# Designing an antibody Fv against a DUF4902 protein

The target is a DUF4902 domain-containing protein from Herbaspirillum huttiense.

Target sequence: MTTPHFDRHISVWMEKLDSSIWLECDGMTRCLSMLLTRLAVPHQVLIGQLTLRGAESPLHWWIQLADGRLIDLRARMWLGHSREVPHGLFSPTPHMLYRATNTLVVEIDPWLFQVLSGQSMEEFF

Starting Fv, numbered sequentially along each chain: VH: EVQLVESGGGLVQPGGSLRLSCAASGFTISRTIMHWVRQAPGKGLEWVASIYPSFNYISYADSVKGRFTISADTSKNTAYLQMNSLRAEDTAVYYCARSGSGDDDDISLAYALQYWGQGTLVTVSS VL: DIQMTQSPSSLSASVGDRVTITCRASQSIKNKLAWYQQKPGKAPKLLIYSASTLQSGVPSRFSGSRSGTDFTLTISSLQPEDFATYYCQQGLPRFTFGQGTKVEIK

Predicted complex (target, then binder):
């Protein structure tokens, strides 16, 4: 489904977007979804909650890839900066309880991408 | 030319509700960021909320989260601020403002409030 | 949220004076800072965006500059119409304003 080249490519995207410290989970997930959509990468934008060791996030946004891996760069804004709180591209473990209640299709909007991230979409390709 | 006209202000008791409207002309609000900014008497400016209607992308100041709801009706080219559970500290002139547009404006203007309405007064008093 | 600390809160000046107003951001906002002028009973008016870019129609006596997280609005030769309150503002993505600087006639 995805390759090591894809994973390294996504890693670069995540590093660039993560530097936009003002982005919260919804803006971050929208920007990631626009990038994935432009490359025709199958994914879902999911909205719901993450529970980790009994601590539950408020309404939270993340990406699920077709291979079942998640992208989440903002779980730590809710659950703390412990290494046990997931960050990046990963396969969920049983103790990372991601429960989606909604999904959303994000259309590409390069202007909004640049307003949210502070970077043009072209810089990611 | 761009115009923003606020309405719906008035006197309300604590715990009450009001709905403000911002009628826009000279541009289409769907691909702009619309804002509410308030100013208490004799005080400075305080950002309240923003909406990008095309994505329904919304942000709130912490002081109003859970009590105020920003919305837009693109068919009427109008933004709204529903204010519930009003408190005395919500007393202010409420301005509608627009930052840059996705259609024809410099991206740098997205971070600034280029156009403002004249404001509508909300007074929360027993 | 990003706090904007604006100083001074007020100043007195004469026509012709050079006036300097500063804002400090609590963290990096790059150049994404705006300056506004507000006269009593009126809505604010955009003067400068992107830290140093003059809005159309704003007189050249107004200028803005940035050094790291410190931003400056300068009026090179104060005119009678410049007596007003000035605000800085950052807009990433949650907007915040400085508390304002009132420029009064001496």
């Amino acid at each position: 489904m995805t390759t090591p080249h894809f994973d390294r490519h996504i890693s670069v995207w995540m590093e660039k977007l993560d530097s936009s410290i003002w982005l919260e989970c919804d803006g971050m997930t929208r920007c990631l979804s626009m990038l994935l959509t432009r490359l025709a990468v199958p994914h879902q934008v999911l909205i719901g909650q993450l529970t980790l060791r009994g601590a539950e996030s408020p309404l939270h946004w993340w990406i699920q890839l077709a291979d079942g891996r998640l992208i989440d760069l903002r779980a730590r804004m809710w659950l703390g900066h412990s290494r046990e709180v997931p960050h990046g591209l990963f396969s969920p473990t049983p103790h990372m309880l991601y429960r989606a209640t909604n999904t959303l299709v994000v259309e590409i909007d390069p202007w909004l991408f640049q307003v949210l991230s502070g970077q043009s979409m072209e810089e990611f390709f | 030319e761009v115009q923003l006209v606020e309405s719906g202000g008035g006197l309300v008791q604590p715990g009450g509700s009001l709905r403000l409207s911002c009628a826009a002309s000279g541009f289409t609000i769907s691909r702009t960021i619309m804002h509410w900014v308030r100013q208490a008497p004799g005080k400075g400016l305080e950002w309240v909320a923003s909406i990008y209607p095309s994505f329904n992308y919304i942000s709130y100041a912490d002081s109003v989260k859970g009590r105020f709801t920003i919305s837009a009706d693109t068919s009427k080219n109008t933004a709204y601020l529903q204010m519930n559970s009003l408190r005395a500290e919500d007393t202010a002139v409420y301005y509608c403002a627009r930052s840059g547009s996705g259609d024809d404006d410099d991206i740098s203007l997205a971070y600034a409030l280029q156009y403002w309405g004249q404001g509508t007064l909300v007074t929360v008093s027993s | 949220d990003i706090q904007m600390t604006q100083s001074p809160s007020s100043l007195s000046a004469s026509v012709g004076d050079r006036v300097t107003i500063t804002c400090r951001a609590s963290q990096s906002i790059k150049n994404k800072l705006a300056w506004y002028q507000q006269k009593p009973g009126k809505a604010p008016k955009l003067l400068i965006y992107s830290a140093s870019t003059l809005q159309s129609g704003v007189p050249s006596r107004f200028s803005g500059s940035r050094s790291g997280t410190d931003f400056t609005l300068t009026i090179s030769s104060l005119q009678p119409e410049d007596f007003a309150t000035y605000y800085c503002q950052q807009g990433l993505p949650r907007f915040t304003f400085g508390q304002g600087t009132k420029v009064e006639i001496k």

All structures here are computer models, and their effects on binding are predicted rather than measured.

## 1. VH D105S / VL K32R

VH D105S / VL K32R renders the binder stickier in prediction than the starting design. VL R32 rests against target W22, where lysine had no steady contact, while VH 105 stays free. VL L92 leaves W22, and the VH N56 backbone gains a hydrogen bond to target R30. Arginine's flat, charged tip plausibly suits tryptophan, though neither mutation is tested alone. This candidate becomes the current lead.

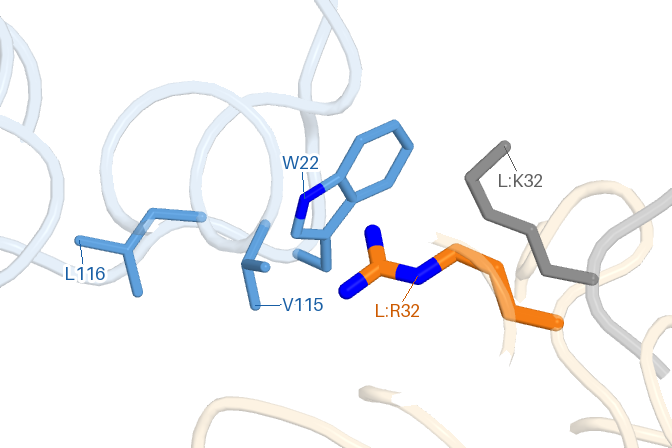
VL K32R, with the old side chain gray, the new one orange, and target W22, V115 and L116 blue. Each close-up shows one of several predicted models, with close polar atoms joined by dashes; the text follows the consensus of the predictions, so the two can differ.

## 2. VH F55I/S101R

VH F55I/S101R strongly disfavors predicted binding. VH I55 still touches target R30 and L112, but loses phenylalanine's contacts with M34, V106 and E107 and its backbone hydrogen bond to R30. VH R101 keeps serine's backbone bond to target W111. The salt bridge from VL R94 to target E24 also disappears, so the cost may be spread across the interface.

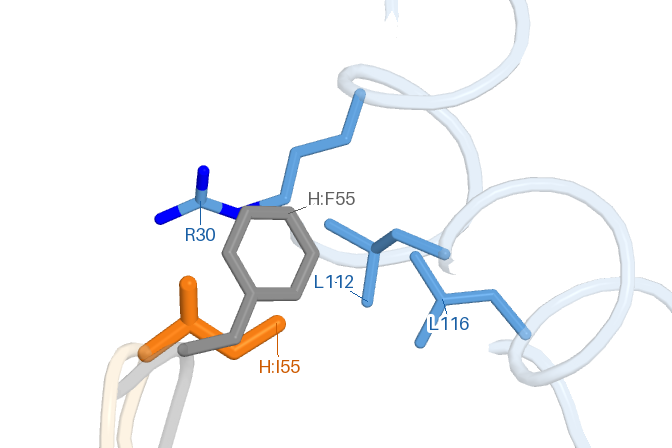
VH F55I near target R30, L112 and L116, with the old binder overlaid on the new pose.

## 3. VH I107N

The VH I107N variant is predicted to engage the target far less strongly than the current lead. Isoleucine lies against target W111, Q114 and V115; with asparagine, the binder cannot be placed reliably. This largely greasy helical patch probably needs a nonpolar partner.

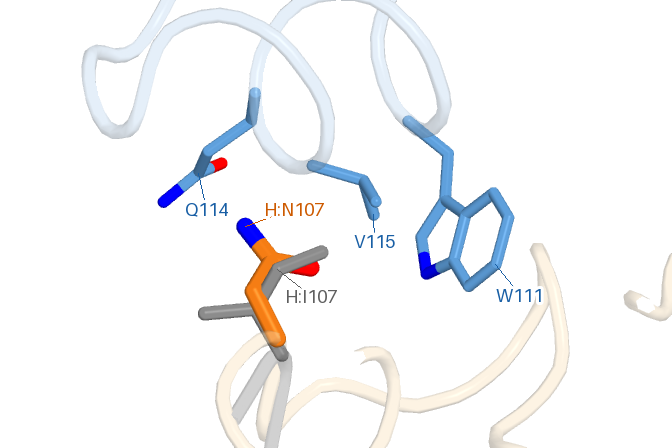
VH I107N overlaid on the earlier pose, beside target W111, Q114 and V115.

## 4. VH N56D/G102P

VH N56D/G102P leaves the modelled binder about as sticky as the current lead, and is not kept. VH 56 still bonds to target R30 through its backbone. VH P102 sits against target W111, which glycine only grazed, but VH S101 loses its backbone bond to W111. These effects may cancel.

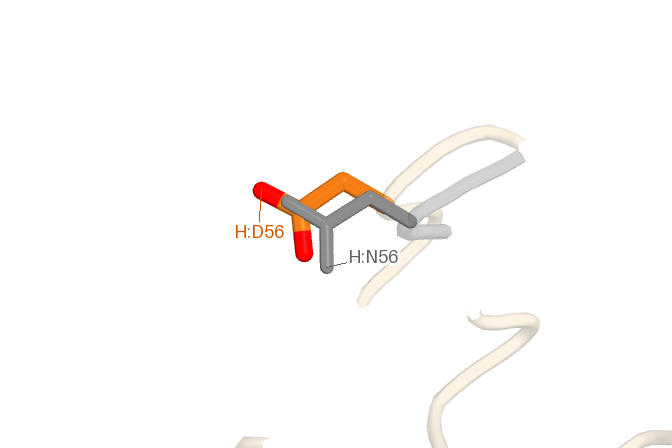
VH N56D, with no target residue near enough to draw.

## 5. VH Y52F/Y57E

VH Y52F/Y57E heavily disfavors computed binding, leaving no dependable arrangement of the complex. VH Y52F removes the hydroxyl available to bond with target D109. VH Y57E replaces a ring lying on target R30 and L116 with an acid. Either loss could be responsible.

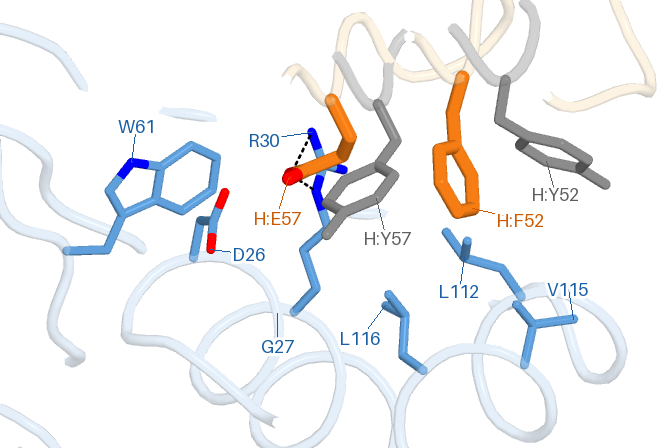
VH Y52F/Y57E among target residues including D26, R30, L112 and L116.

## 6. VH Y57N / VL L92R

The VH Y57N / VL L92R variant is expected to bind far more weakly than the current lead, and its placement is uncertain. It gives up the ring on target R30 and L116, and puts a charge where leucine met target V115. Both changes plausibly spoil nonpolar packing.

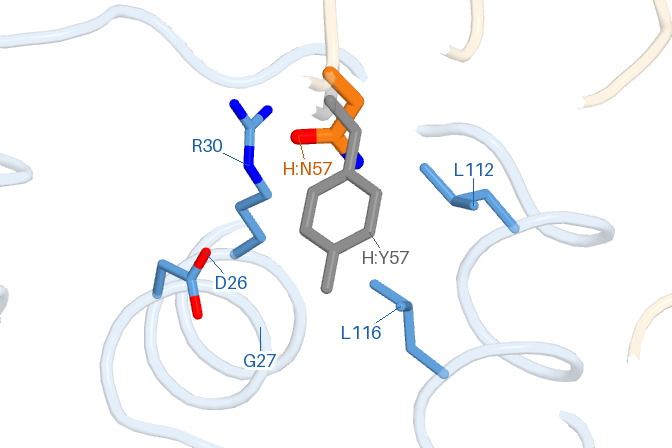
VH Y57N overlaid on the earlier pose, near target D26, R30, L112 and L116.

## 7. VH F55D

VH F55D makes the binder stickier in prediction and joins the current lead. Aspartate keeps the backbone bond to target R30 and the contact with L112, but sheds the ring's packing against R30, M34, V106 and E107. VH Y57 now also reaches target L112. The new acid sits near target D109, a like charge, so the contacts do not readily explain the gain. The ring, at least, appears dispensable.

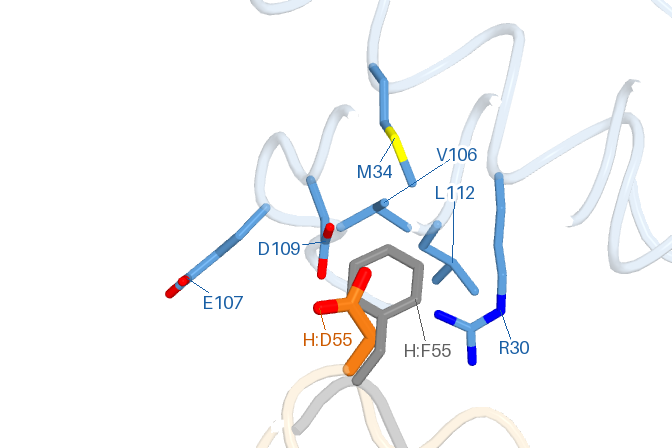
VH F55D with target R30, M34, V106, E107, D109 and L112.

## 8. VH A110R / VL Q27P

VH A110R / VL Q27P strongly disfavors modelled binding. VH R110 touches target W111 and V115 as alanine did, but VH I107 loses both, and the VH Y111 hydrogen bond moves from the target's V115 backbone to that of Q114. VL P27 settles against target I21, which glutamine only brushed. Crowding by arginine is a likely cause.

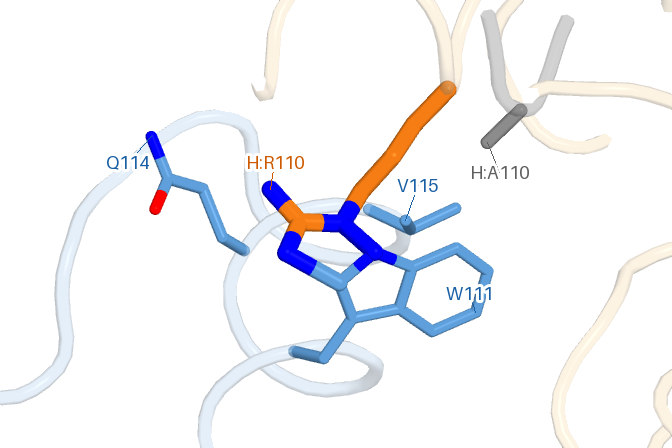
VH A110R beside target W111, Q114 and V115.

## 9. VH Y57I / VL K30F

The VH Y57I / VL K30F variant is predicted to hold the target far less tightly than the current lead. VH I57 retains target R30 and L112 but loses L116, and the backbone bonds from VH D55 and N56 to R30 vanish. VL 30 contacts target W22 either way. Tyrosine may therefore help position its whole loop.

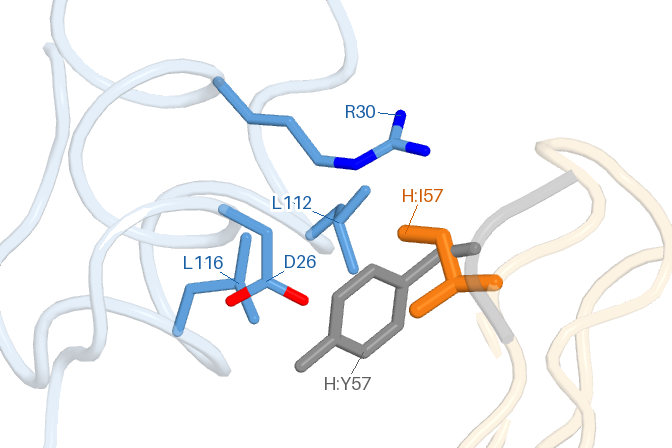
VH Y57I with target D26, R30, L112 and L116.

## 10. VH R31Y/D104I

VH R31Y/D104I leaves predicted stickiness about unchanged, so the current lead stands. VH 31 remains marginal, while VH I104 turns a glancing contact with target W111 into packing. VH D55 gains a salt bridge to target R30, but VH S101 loses its bond to W111 and VH Y57 leaves target L112. Gains and losses seem to balance.

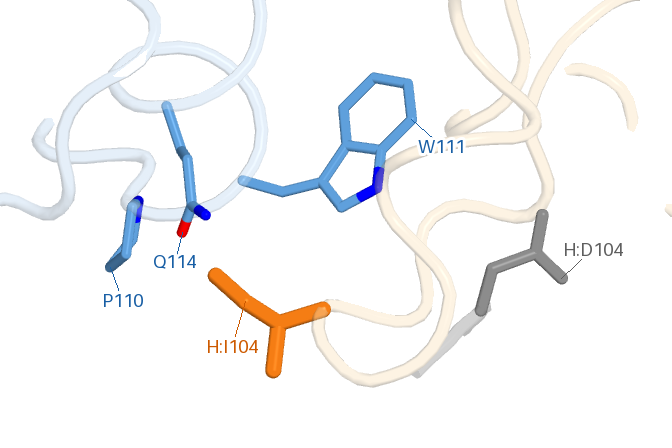
VH D104I near target P110, W111 and Q114, with the old binder overlaid on the new pose.

## 11. VH G102L / VL R32V

VH G102L / VL R32V disfavors predicted binding. VH L102 adds packing against target W111, while the VH S101 bond is lost. VL V32 no longer holds target W22, and VL L92 shifts from target V115 to W22. This fits a useful role for VL R32 without isolating it.

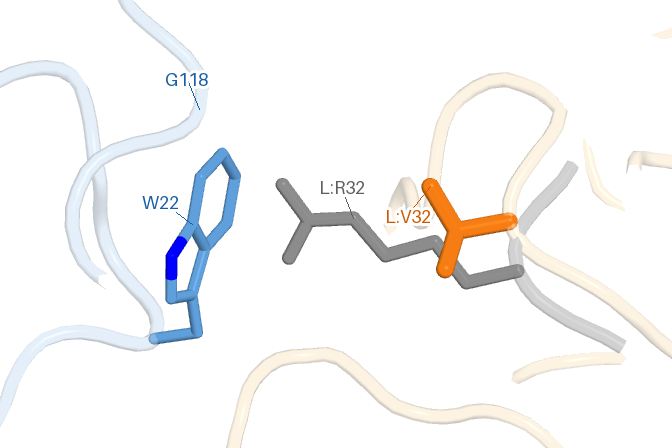
VL R32V with target W22 and G118.

## 12. VH A110S / VL L92F

The VH A110S / VL L92F variant is computed to bind about as strongly as the current lead, and is set aside. VH S110 keeps target V115 but loses W111, while VL F92 extends from target V115 to L116. A small residue at VH 110 and a larger hydrophobe at VL 92 seem tolerable together.

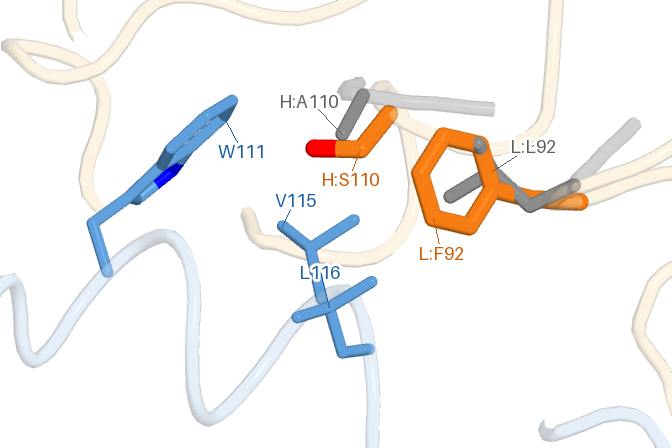
VH A110S / VL L92F beside target W111, V115 and L116.

## 13. VH Y57R/I58F

VH Y57R/I58F renders the modelled binder far less sticky. VH R57 forms a salt bridge with target D26, but loses L112 and lies close to the positive R30. VH 58 loses its faint contact with D26. Repulsion and loss of the tyrosine ring may outweigh the new ion pair.

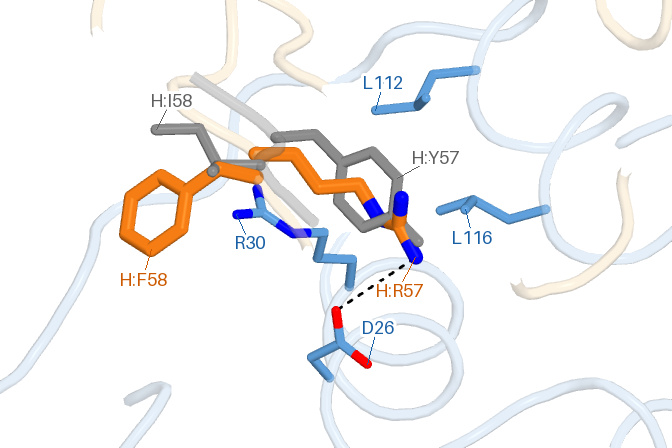
VH Y57R/I58F with target D26, R30, L112 and L116.

## 14. VH G102E/A110L

VH G102E/A110L greatly disfavors predicted binding, and no reliable complex emerges. Glycine skimmed target W111, and alanine fitted against W111 and V115. Leucine may be too bulky at VH 110, as arginine seemed to be, although the added charge at VH 102 could also contribute.

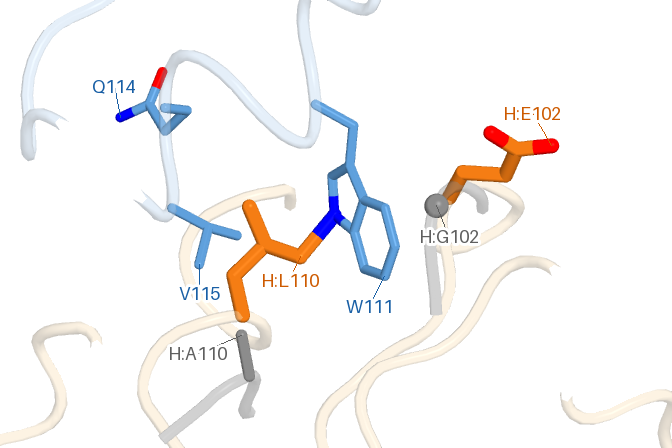
VH G102E/A110L near target W111, Q114 and V115.

## 15. VH Y52W/I107F

The VH Y52W/I107F variant is expected to engage far less strongly than the current lead. VH W52 keeps target W111 and L112 and gains V115, but loses tyrosine's hydrogen bond to D109. VH F107 loses V115, and VH N56 no longer bonds to target R30. The larger rings probably fit this helix poorly.

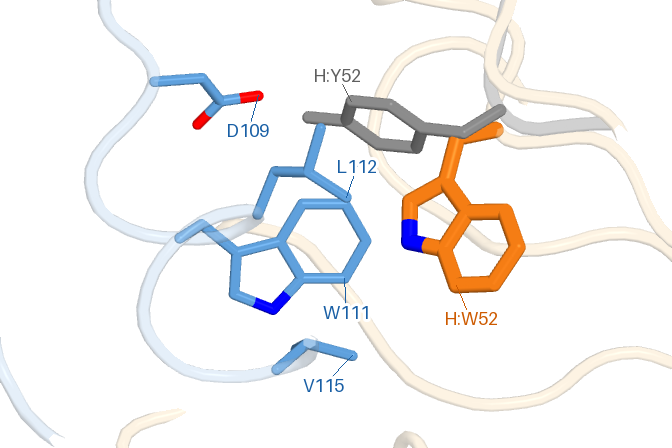
VH Y52W with target D109, W111, L112 and V115.

## 16. VH S99G/G102P

VH S99G/G102P makes the binder stickier in prediction, and this candidate becomes the current lead. VH P102 again packs against target W111 as the VH S101 bond disappears, and VL L92 gains target L116. VH 99 has no steady contact before or after. Proline brought no net gain alongside VH N56D, so either glycine helps the loop accommodate it or the earlier partner masked a benefit; glycine could also help independently.

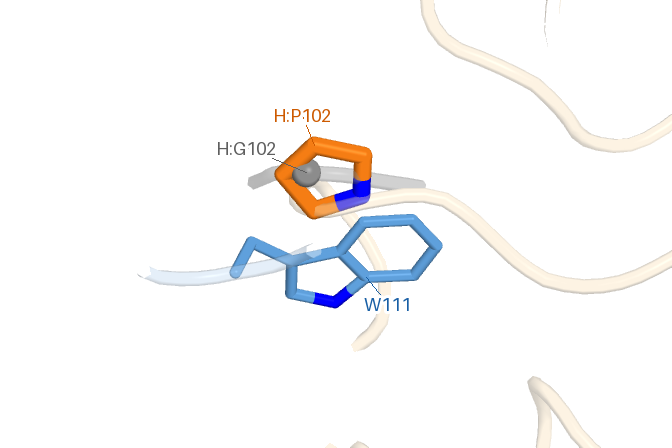
VH G102P beside target W111.

## 17. VH I33L

VH I33L has a roughly neutral influence on predicted binding and is not kept. Both isomers rest on target W111, suggesting that their branching matters little here.

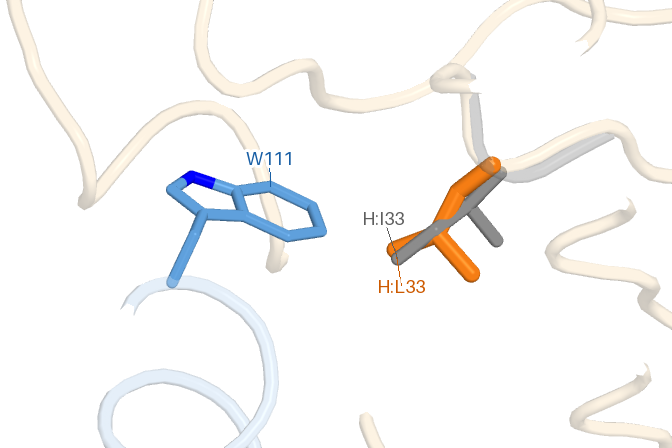
VH I33L beside target W111.

## The final design and what the target wants

The best design carries VH F55D/S99G/G102P/D105S and VL K32R. It is predicted to bind far better than the start, with a confidently modelled interface.

Final sequence: VH: EVQLVESGGGLVQPGGSLRLSCAASGFTISRTIMHWVRQAPGKGLEWVASIYPSDNYISYADSVKGRFTISADTSKNTAYLQMNSLRAEDTAVYYCARGGSPDDSDISLAYALQYWGQGTLVTVSS VL: DIQMTQSPSSLSASVGDRVTITCRASQSIKNRLAWYQQKPGKAPKLLIYSASTLQSGVPSRFSGSRSGTDFTLTISSLQPEDFATYYCQQGLPRFTFGQGTKVEIK

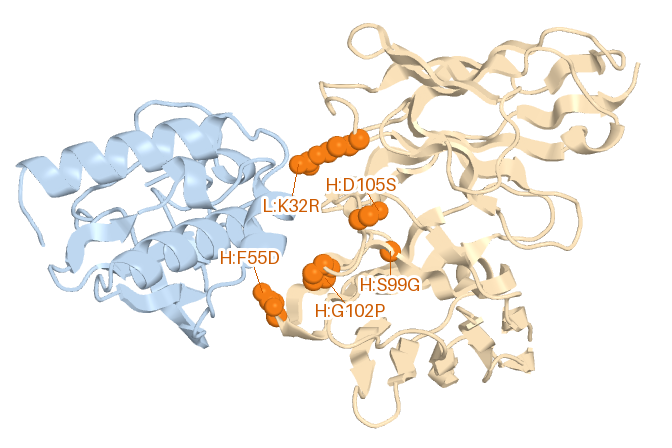
The final complex, with the target pale blue, the binder pale orange, and side chains that differ from the start as orange spheres.

The predictions favor snug nonpolar packing around target W111, L112, V115 and L116. That means isoleucine at VH 107, a small residue at VH 110, and hydrophobes at VH 33 and VL 92, with VH P102 accompanied by G99. They also favor keeping the tyrosines at VH 52 and 57. Every candidate replacing either fares far worse, though each carries a second mutation.

Around this core, VH D55 and N56 bond through their backbones to target R30, with aspartate preferred over phenylalanine at VH 55. VH Y111 bonds to the backbone of target V115, VL R32 rests on target W22, and VL R94 pairs with target E24.

The predictions argue against asparagine at VH 107 and, less directly, against bulk at VH 110 or larger rings at VH 52 and 107 together. An added contact or salt bridge seems to count for little when the existing fit is disturbed.